Designing a nanobody against a Burkholderiales helix-turn-helix protein

The target is a helix-turn-helix protein from Burkholderiales: MISAFGEFVRDLRHKHSELLKDMAEKLTVTSAFLSAVETGRKSIPADWCQKIAAHYALPKSQVTKLKQAIDESQRSVTIDLDGQSAARRGVAVALARRFNELSDEELMQLRQNMFLLKPKGDK

The starting nanobody, numbered sequentially like the target: QLQLVESGGGLVQAGGSLRLSCTASGSADQMGWFRQGPGKEREFVASIFVGNGNTYYVDSVKGRFTISRDNAKNTLYLQMNSLKSEDTAVYYCAAEEYSDDKWTHHWGKGTRVTVSS

This is the structural model for those sequences.
Amino acid sequence: MISAFGEFVRDLRHKHSELLKDMAEKLTVTSAFLSAVETGRKSIPADWCQKIAAHYALPKSQVTKLKQAIDESQRSVTIDLDGQSAARRGVAVALARRFNELSDEELMQLRQNMFLLKPKGDK
Amino acid sequence: QLQLVESGGGLVQAGGSLRLSCTASGSADQMGWFRQGPGKEREFVASIFVGNGNTYYVDSVKGRFTISRDNAKNTLYLQMNSLKSEDTAVYYCAAEEYSDDKWTHHWGKGTRVTVSS
């Protein structure tokens, strides 16, 4: 099964008349690893959004599509808690523990309510 | 600075329809509508993820409201059908942008919708 990320990058290669190996070389990985990422068997490396956008000179509209395809295809996400306050650690741990307990609707409601929070430094 | 300008608000009778528009000065990663009714806190109504077109709605508007976007024009729409008095609110366009490892949230000034019985 090909992921949303895999669909994006295969289409991108087609538009640039490239083979799997050509993109793998640009990303400094093997063709086998790139294929595994495209089929969702391996996680998408964190720096690939930036690398792909740069190597293919993607316009902002395509970067937006790539970000969404990555988000839709990612196997896991990591929050680095090193050096973080007790409050930040507590929230991250609580979400991770409750992730399987909450419904998709409850989790998406939390996501949408984040619009209502003011970022640091914003009054 | 991403600018958001809403339009399309007005007075409409219950059961009627209204279409809100929000023109953005640039692209965003997610756009949506929030509303604030009299004496209430601002609440989520609907959103759309710009990259893949996925949409989400609060339960109270499902089946009645439709969010959509014209990607070429950076314009967000909210089609509101079967309007009820409880839909009376100021409707705010909102956008979320991820750039330079930072999420930035933007708000319009709002457009008023009044549903009369």

All structures and binding changes here are computed predictions, and none has been checked by measurement.

Q: In round 1, the binder's Gln30 hydrogen-bonds to target Gln112 and rests on Phe115, its Phe49 lies against target Gln68, and its Trp103 has no steady partner. What's the likely effect of Gln30→Tyr/Phe49→Tyr/Trp103→Phe?

A: Likely a loss in binding, so the start remains the running best. The variant has no reliable docked position, and the loss cannot be assigned to any one mutation.

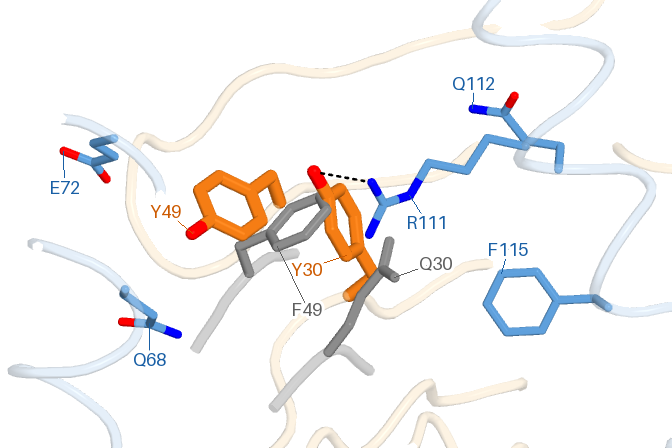
Gln30→Tyr/Phe49→Tyr, with old side chains gray, new ones orange, and target residues including Gln68, Gln112 and Phe115 blue. These views use one predicted model apiece and draw its polar contacts as dashes; the text goes by what most predictions agree on, which may be fewer bonds.

Q: Round 2 replaces Gln30 along with binder Ser27, which grazes target Lys60, and Gly51, which grazes target Thr64, Lys65 and Gln68. Does the Ser27→Gln/Gln30→Val/Gly51→Trp variant retain less affinity than the running best?

A: Yes, it is predicted to retain less, and its placement is uncertain. Valine cannot keep the side-chain hydrogen bond to target Gln112, and tryptophan may crowd the nearby helix.

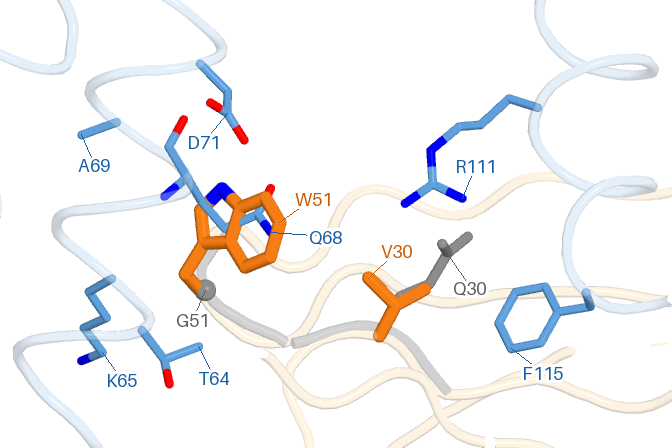
Gly51→Trp/Gln30→Val overlaid on the earlier pose, near target Thr64, Gln68 and Phe115.

Q: Binder Ser47 also hydrogen-bonds to target Gln112. In round 3, what does Ser47→Thr/Phe49→His do to the binder's affinity?

A: It lowers the predicted affinity, and no convincing complex emerges. Threonine's extra methyl may disturb the hydrogen bond, or histidine may cover target Gln68 less well than phenylalanine.

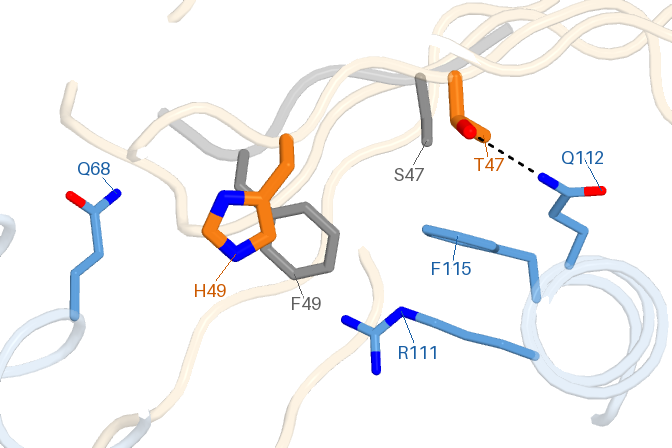
Phe49→His/Ser47→Thr beside target Gln68, Arg111 and Gln112.

Q: Binder Phe49 and Val50 rest on target Gln68 and Thr64, a helical turn apart. Does round 4's Phe49→Ser/Val50→Leu compromise recognition of the target?

A: Yes, recognition is predicted to suffer. The new contacts are unresolved, but serine plausibly offers too little surface to replace an aromatic ring.

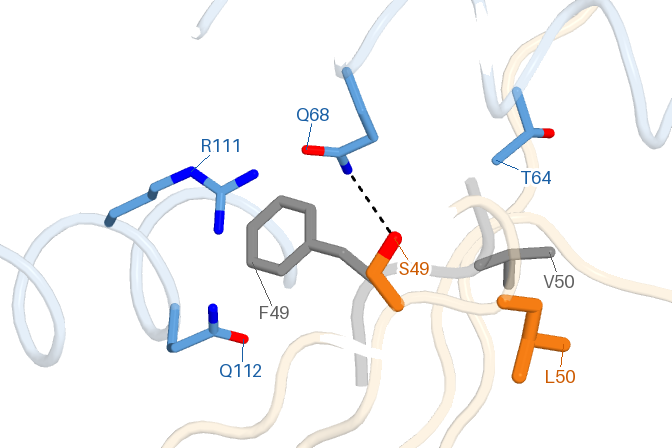
Phe49→Ser/Val50→Leu beside target Thr64 and Gln68.

Q: Round 5 changes binder Gly51, at the edge of that helix, and Thr104, which has no lasting target contact. What's the likely effect of Gly51→Ala/Thr104→Ser?

A: Likely a loss in binding. The variant cannot be placed with confidence, and the sparse original contacts do not explain why.

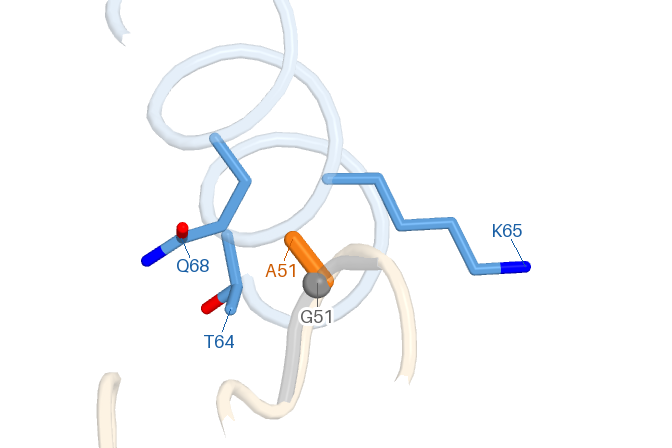
Gly51→Ala overlaid on the earlier pose, near target Thr64, Lys65 and Gln68.

Q: In round 6, binder Ser47 bonds to target Gln112, while binder Ala95 only brushes target Phe115. Does the Ser47→Asn/Ala95→Met variant retain less affinity than the running best?

A: Yes, it is expected to retain less, with no dependable binding geometry. Both side chains grow, so asparagine may misalign the hydrogen bond or methionine may disturb local packing.

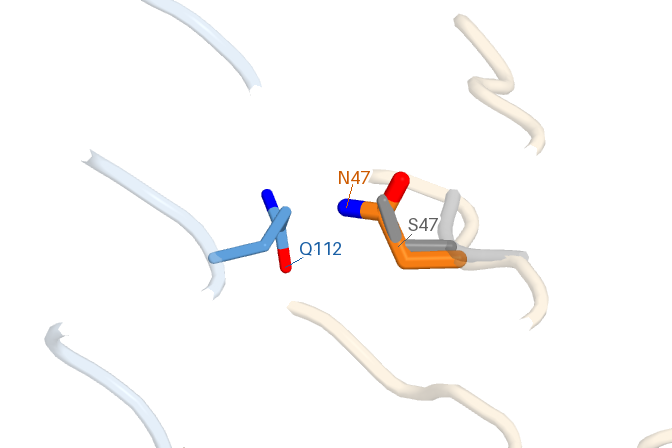
Ser47→Asn beside target Gln112.

Q: Round 7 alters binder Ala28, which skims target Thr64, and the binder's Phe49 and Gly51 beside target Gln68. What does Ala28→Gln/Phe49→Asn/Gly51→His do to affinity?

A: It lowers the computed affinity and leaves the docking unsettled. Losing the ring at binder position 49 is a plausible cause, though the other mutations may contribute.

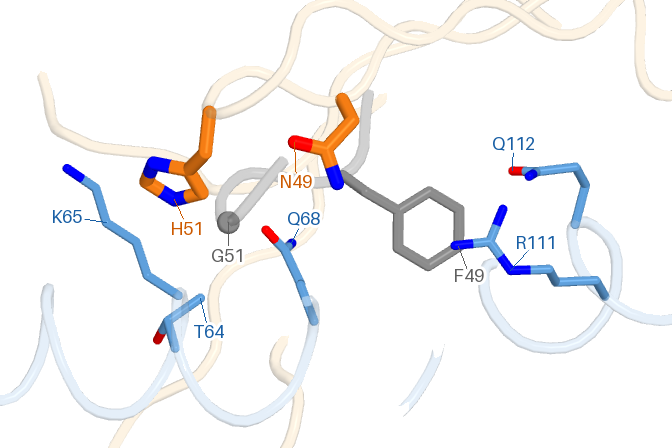
Phe49→Asn/Gly51→His beside target Thr64, Lys65 and Gln68.

Q: Binder Gly51 and Ala95 make only glancing contact, around target Gln68 and Phe115 respectively. Does round 8's Gly51→Asn/Ala95→Leu compromise recognition?

A: Yes, modelled recognition is compromised. No trustworthy arrangement is available to explain it, although added bulk could shift the binder's loops.

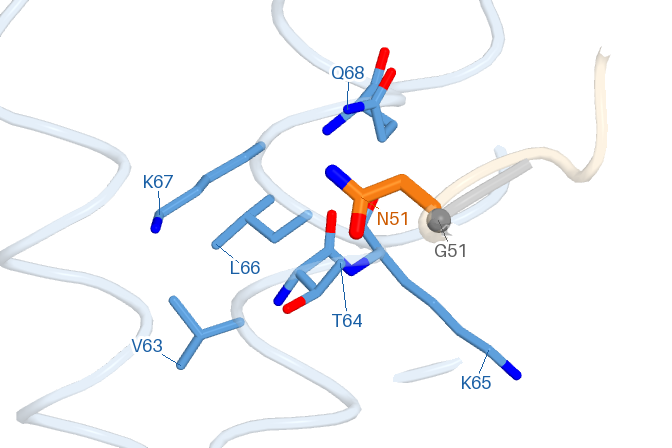
Gly51→Asn overlaid on the earlier pose, near target Thr64, Lys65 and Gln68.

Q: In round 9, binder Asp29 forms a salt bridge with target Lys67, and binder Phe49 leans on target Gln68. What's the likely effect of Asp29→Tyr/Phe49→Tyr?

A: Likely a gain in binding, and both mutations enter the running best. Tyr29 lies across target Thr64, Lys67 and Gln68 and hydrogen-bonds to Asp71. Tyr49 keeps target Gln68 and adds packing and a hydrogen bond with Arg111. Tyrosine probably suits this polar surface because its ring covers side-chain carbons while its hydroxyl reaches polar tips.

Elsewhere, binder Tyr98, Asp101 and Trp103 gain packing, binder Gln30 and Val50 lose some, and Tyr98 gives up a backbone hydrogen bond. Neither mutation can claim the gain alone.

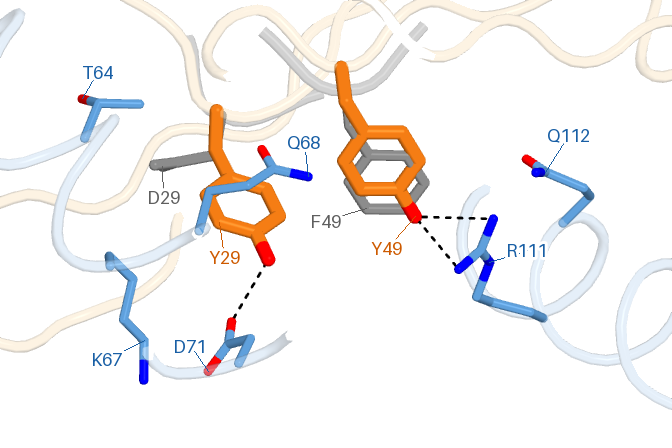
Asp29→Tyr/Phe49→Tyr beside target Lys67, Gln68, Asp71 and Arg111.

Q: Binder Tyr49 now spans target Gln68 and Arg111, and binder Tyr98 covers target Cys49, Val63 and Lys67. Does round 10's Tyr49→Ile/Tyr98→Arg variant retain less affinity than the running best?

A: Yes, it is predicted to retain far less, with no credible bound position. Isoleucine lacks both ring and hydroxyl, and arginine may be repelled by target Lys67.

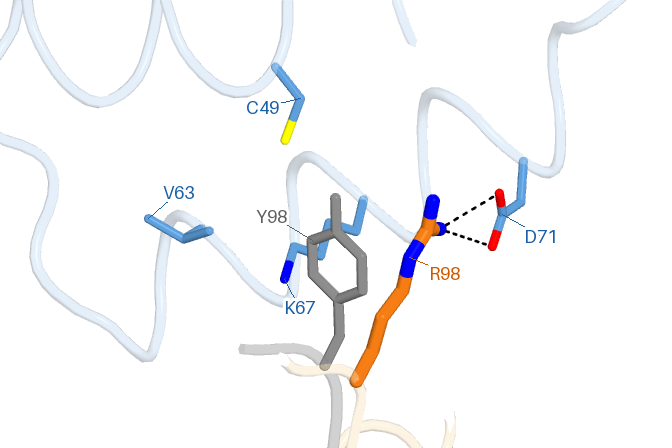
Tyr98→Arg beside target Cys49, Val63 and Lys67.

Q: In round 11, binder Gly51 grazes target Lys65 and Gln68, and binder Asp101 rests on target Gln50. What does Gly51→Ala/Asp101→Asn do to affinity?

A: Nothing meaningful; predicted affinity holds steady, and the running best is unchanged. Ala51 gains packing and a backbone hydrogen bond with target Gln68, while Asn101 nearly loses touch with target Gln50. These shifts may cancel, or both may matter little.

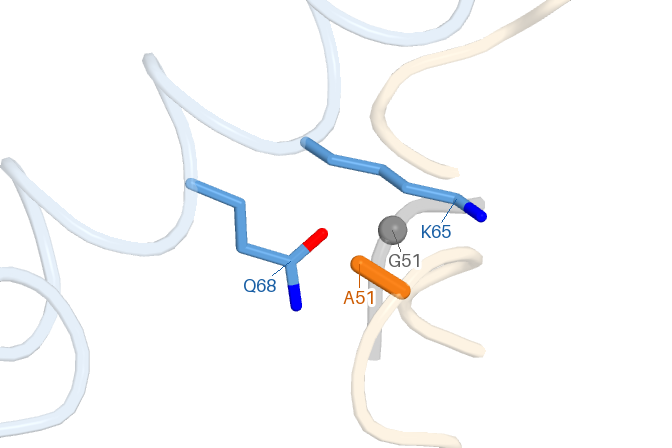
Gly51→Ala beside target Lys65 and Gln68.

Q: Binder Tyr29 stretches from target Thr64 to Asp71, and binder Tyr56 sits against target Met108. Does round 12's Tyr29→Asp/Tyr56→Ala compromise recognition?

A: Yes, predicted recognition is severely compromised, and the complex is poorly defined. Removing a ring from each of two target helices probably costs too much packing, though their shares cannot be separated.

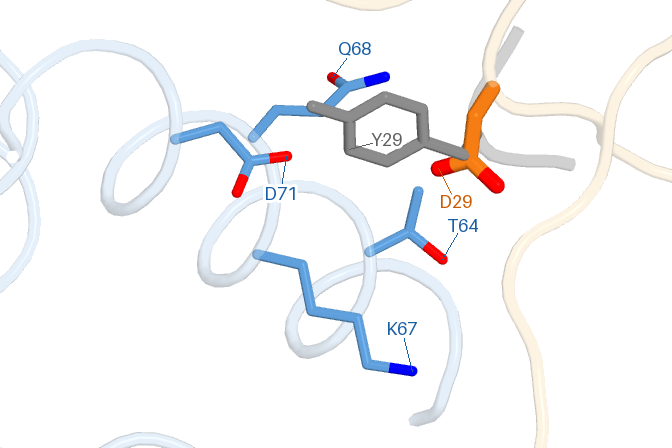
Tyr29→Asp beside target Thr64, Lys67, Gln68 and Asp71.

Q: In round 13, binder Asn52 packs against and hydrogen-bonds to target Glu72, binder Asp101 meets target Gln50, and binder His105 rests on target Phe115 and Lys118. What's the likely effect of Asn52→Leu/Asp101→Tyr/His105→Glu?

A: Likely a loss in binding. Leu52 and Tyr101 keep their packing partners, but the hydrogen bond to target Glu72 disappears, and Glu105 hardly reaches target Phe115. These losses seem to outweigh a new backbone hydrogen bond between binder Tyr29 and target Gln68.

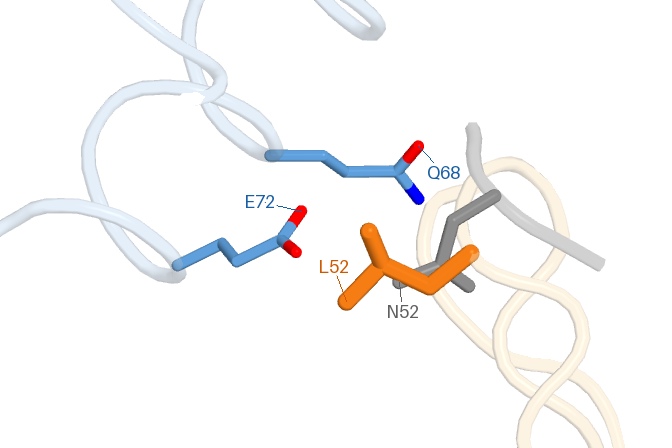
Asn52→Leu beside target Gln68 and Glu72.

Q: Binder Gln30 now only brushes target Gln112, while binder Tyr98 still covers target Cys49, Val63 and Lys67. Does round 14's Gln30→Tyr/Tyr98→Asp variant retain less affinity than the running best?

A: No, it is predicted to hold more, and it becomes the running best. Tyr30 packs against target Arg111 and Phe115, both good partners for a ring. Asp98 trades packing for a hydrogen bond to target Thr64 and a salt bridge with Lys67.

Binder His105 also gains hydrogen bonds to the target backbone at Phe115 and Leu117. Binder Val50 regains its packing, while Asp101 and Trp103 lose theirs. Either mutation could drive the gain.

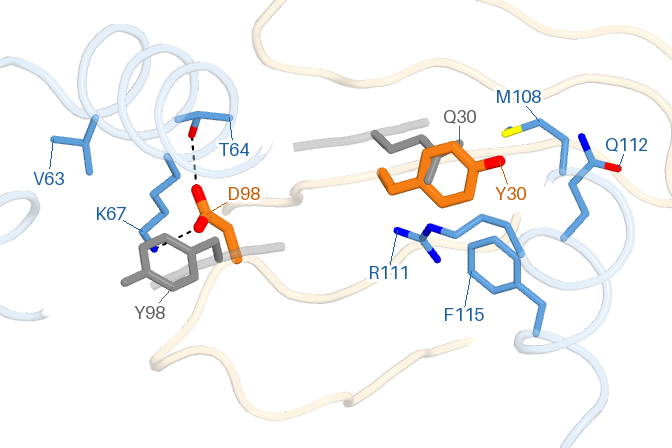
Tyr98→Asp/Gln30→Tyr beside target Thr64, Lys67, Arg111 and Phe115.

Q: In round 15, binder Ser47 lightly touches target Gln112, and binder Asp98 engages target Thr64 and Lys67. What does Ser47→Lys/Asp98→Leu do to affinity?

A: It sharply lowers the predicted affinity, leaving no reliable pose. Leucine forfeits aspartate's polar bonds, and a long, positive lysine may fit badly in serine's place near target Arg111 and Gln112.

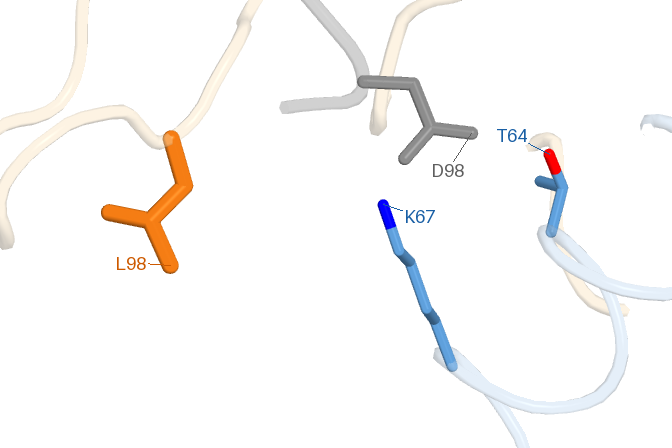
Asp98→Leu overlaid on the earlier pose, near target Thr64 and Lys67.

Q: Binder Asp98 pairs with target Lys67, binder Asp101 has no steady partner, and binder Trp103 skims target Met114, Leu117 and Pro119. Does round 16's Asp98→Phe/Asp101→Asn/Trp103→Phe compromise recognition?

A: No, predicted recognition improves, and all three mutations are carried forward. Phe98 covers target Cys49, Val63 and Lys67, Phe103 meets the same lysine, and Asn101 just grazes target Gln50. Burying this patch and the lysine's hydrocarbon stem may more than repay the lost salt bridge.

The rest of the interface shifts too. Binder Ser27 gains target Ser61, binder Val50 loses its packing, and binder Tyr49 moves its hydrogen bond from target Arg111 to Glu72, which loses its bond to binder Asn52.

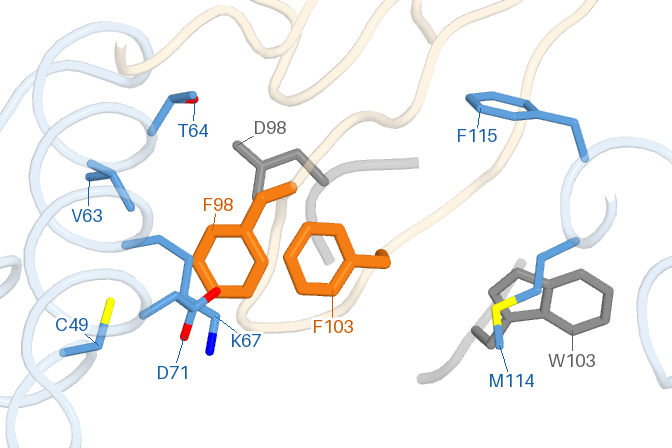
Asp98→Phe/Trp103→Phe beside target Cys49, Val63 and Lys67.

Q: In round 17, binder Ser27 rests on target Ser61 and Thr64, binder Tyr30 engages target Arg111, Gln112 and Phe115, and binder Gly51 grazes target Gln68 and Glu72. What's the likely effect of Ser27→Ile/Tyr30→Asn/Gly51→Gln?

A: Likely a loss in binding. Ile27 keeps serine's partners, but Asn30 scarcely reaches target Arg111 and lacks tyrosine's hydrogen bond to Gln112. Gln51 settles on target Gln68 as binder Tyr49 loses its hold there and on Glu72. The loss of these aromatic contacts is the probable cause.

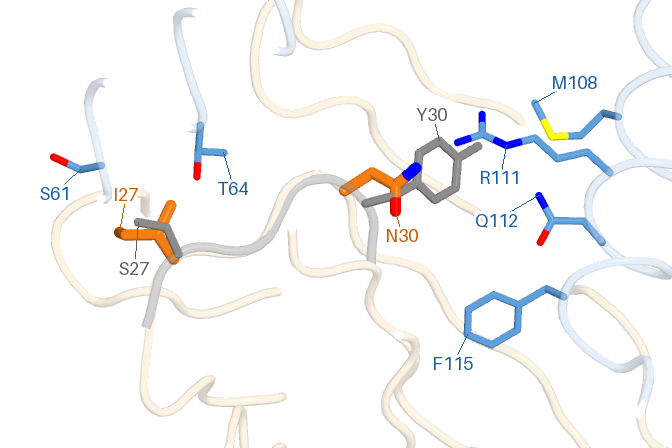
Tyr30→Asn/Ser27→Ile beside target Ser61, Thr64, Arg111 and Phe115.

Q: Binder Ala28 skims target Thr64 and Gln68, while binder Tyr49 lies on target Gln68 and Glu72, hydrogen-bonding to the latter. Does round 18's Ala28→Arg/Tyr49→Asn variant retain less affinity than the running best?

A: Yes, it is computed to retain far less. Arg28 stays as marginal as alanine, and Asn49 only brushes target Gln68. Asparagine appears too short to do tyrosine's job, although a cost from arginine cannot be excluded.

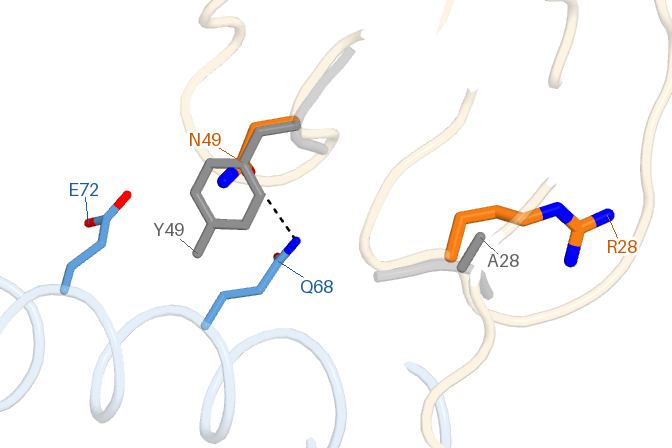
Tyr49→Asn/Ala28→Arg beside target Gln68 and Glu72.

Q: In round 19, binder Tyr30 holds target Arg111, Gln112 and Phe115, while binder Val50 and Gly51 sit loosely by target Gln68. What does Tyr30→Asn/Val50→Asn/Gly51→Gln do to affinity?

A: It greatly lowers the expected affinity, and the binder's placement becomes uncertain. The mutations shared with round 17 again suggest a cost from losing the ring at 30, enlarging 51, or both. The contacts do not explain why this drop is larger.

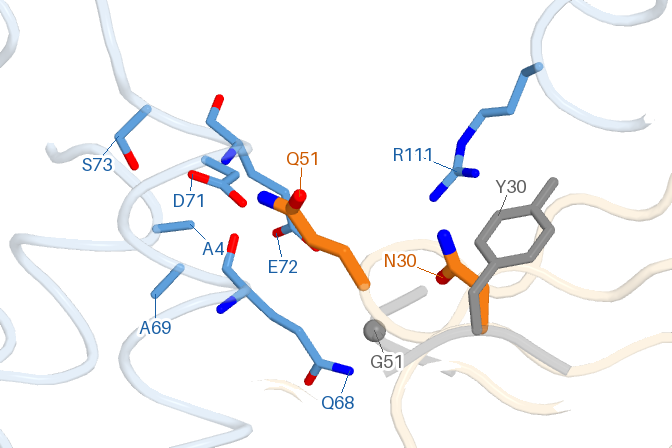
Tyr30→Asn/Gly51→Gln overlaid on the earlier pose, near target Gln68, Glu72 and Arg111.

The overall best is the round 16 design, predicted to bind far better than the start. Relative to the start it carries Asp29→Tyr/Gln30→Tyr/Phe49→Tyr/Tyr98→Phe/Asp101→Asn/Trp103→Phe, and its interface is modelled with confidence. It includes all three mutations that lose together in round 1, so their value seems to depend on the surrounding residues, perhaps especially binder Tyr29.

Its sequence is: QLQLVESGGGLVQAGGSLRLSCTASGSAYYMGWFRQGPGKEREFVASIYVGNGNTYYVDSVKGRFTISRDNAKNTLYLQMNSLKSEDTAVYYCAAEEFSDNKFTHHWGKGTRVTVSS

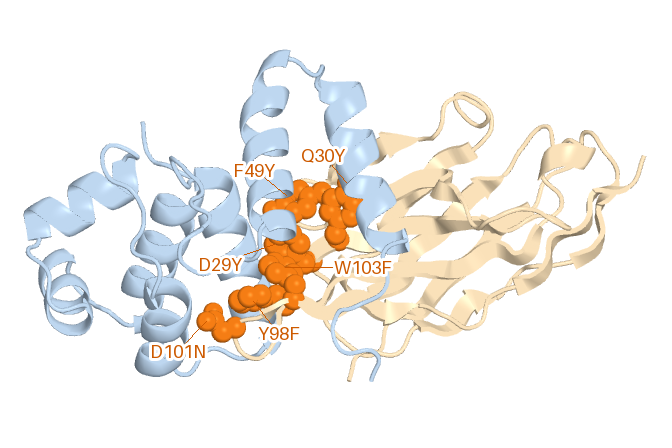
The whole final complex, with the target pale blue, the binder pale orange, and side chains that differ from the start as orange spheres.

The predictions favor a binder that lays aromatic rings along two target helices. Along the first, they favor tyrosines at binder positions 29 and 49, packing around target Gln68 and hydrogen-bonding to Asp71 and Glu72 respectively. Phenylalanines at binder positions 98 and 103 flank target Lys67, although aspartate at 98 also appears in an improved design.

Along the second helix, the favored design sets binder Tyr30 against target Arg111, Gln112 and Phe115. Binder Phe34, His105 and Trp107 help cover the hydrophobic patch of target Phe115 and Leu116, binder Tyr56 covers target Met108, and the small binder Ser47 hydrogen-bonds to target Gln112. Salt bridges from binder Lys62 and Glu96 to target Glu105 and Arg111 are present in both the starting and final designs, but no round tests them.

The predictions disfavor variants that put small residues in place of the tyrosines at binder positions 29, 30, 49 or 56, enlarge Ser47 or Ala95, go beyond alanine at 51, or place arginine at 98 or glutamate at 105. Each of these comes from combined mutations, so the patterns that recur, at 30, 47, 49 and 51, deserve the most weight.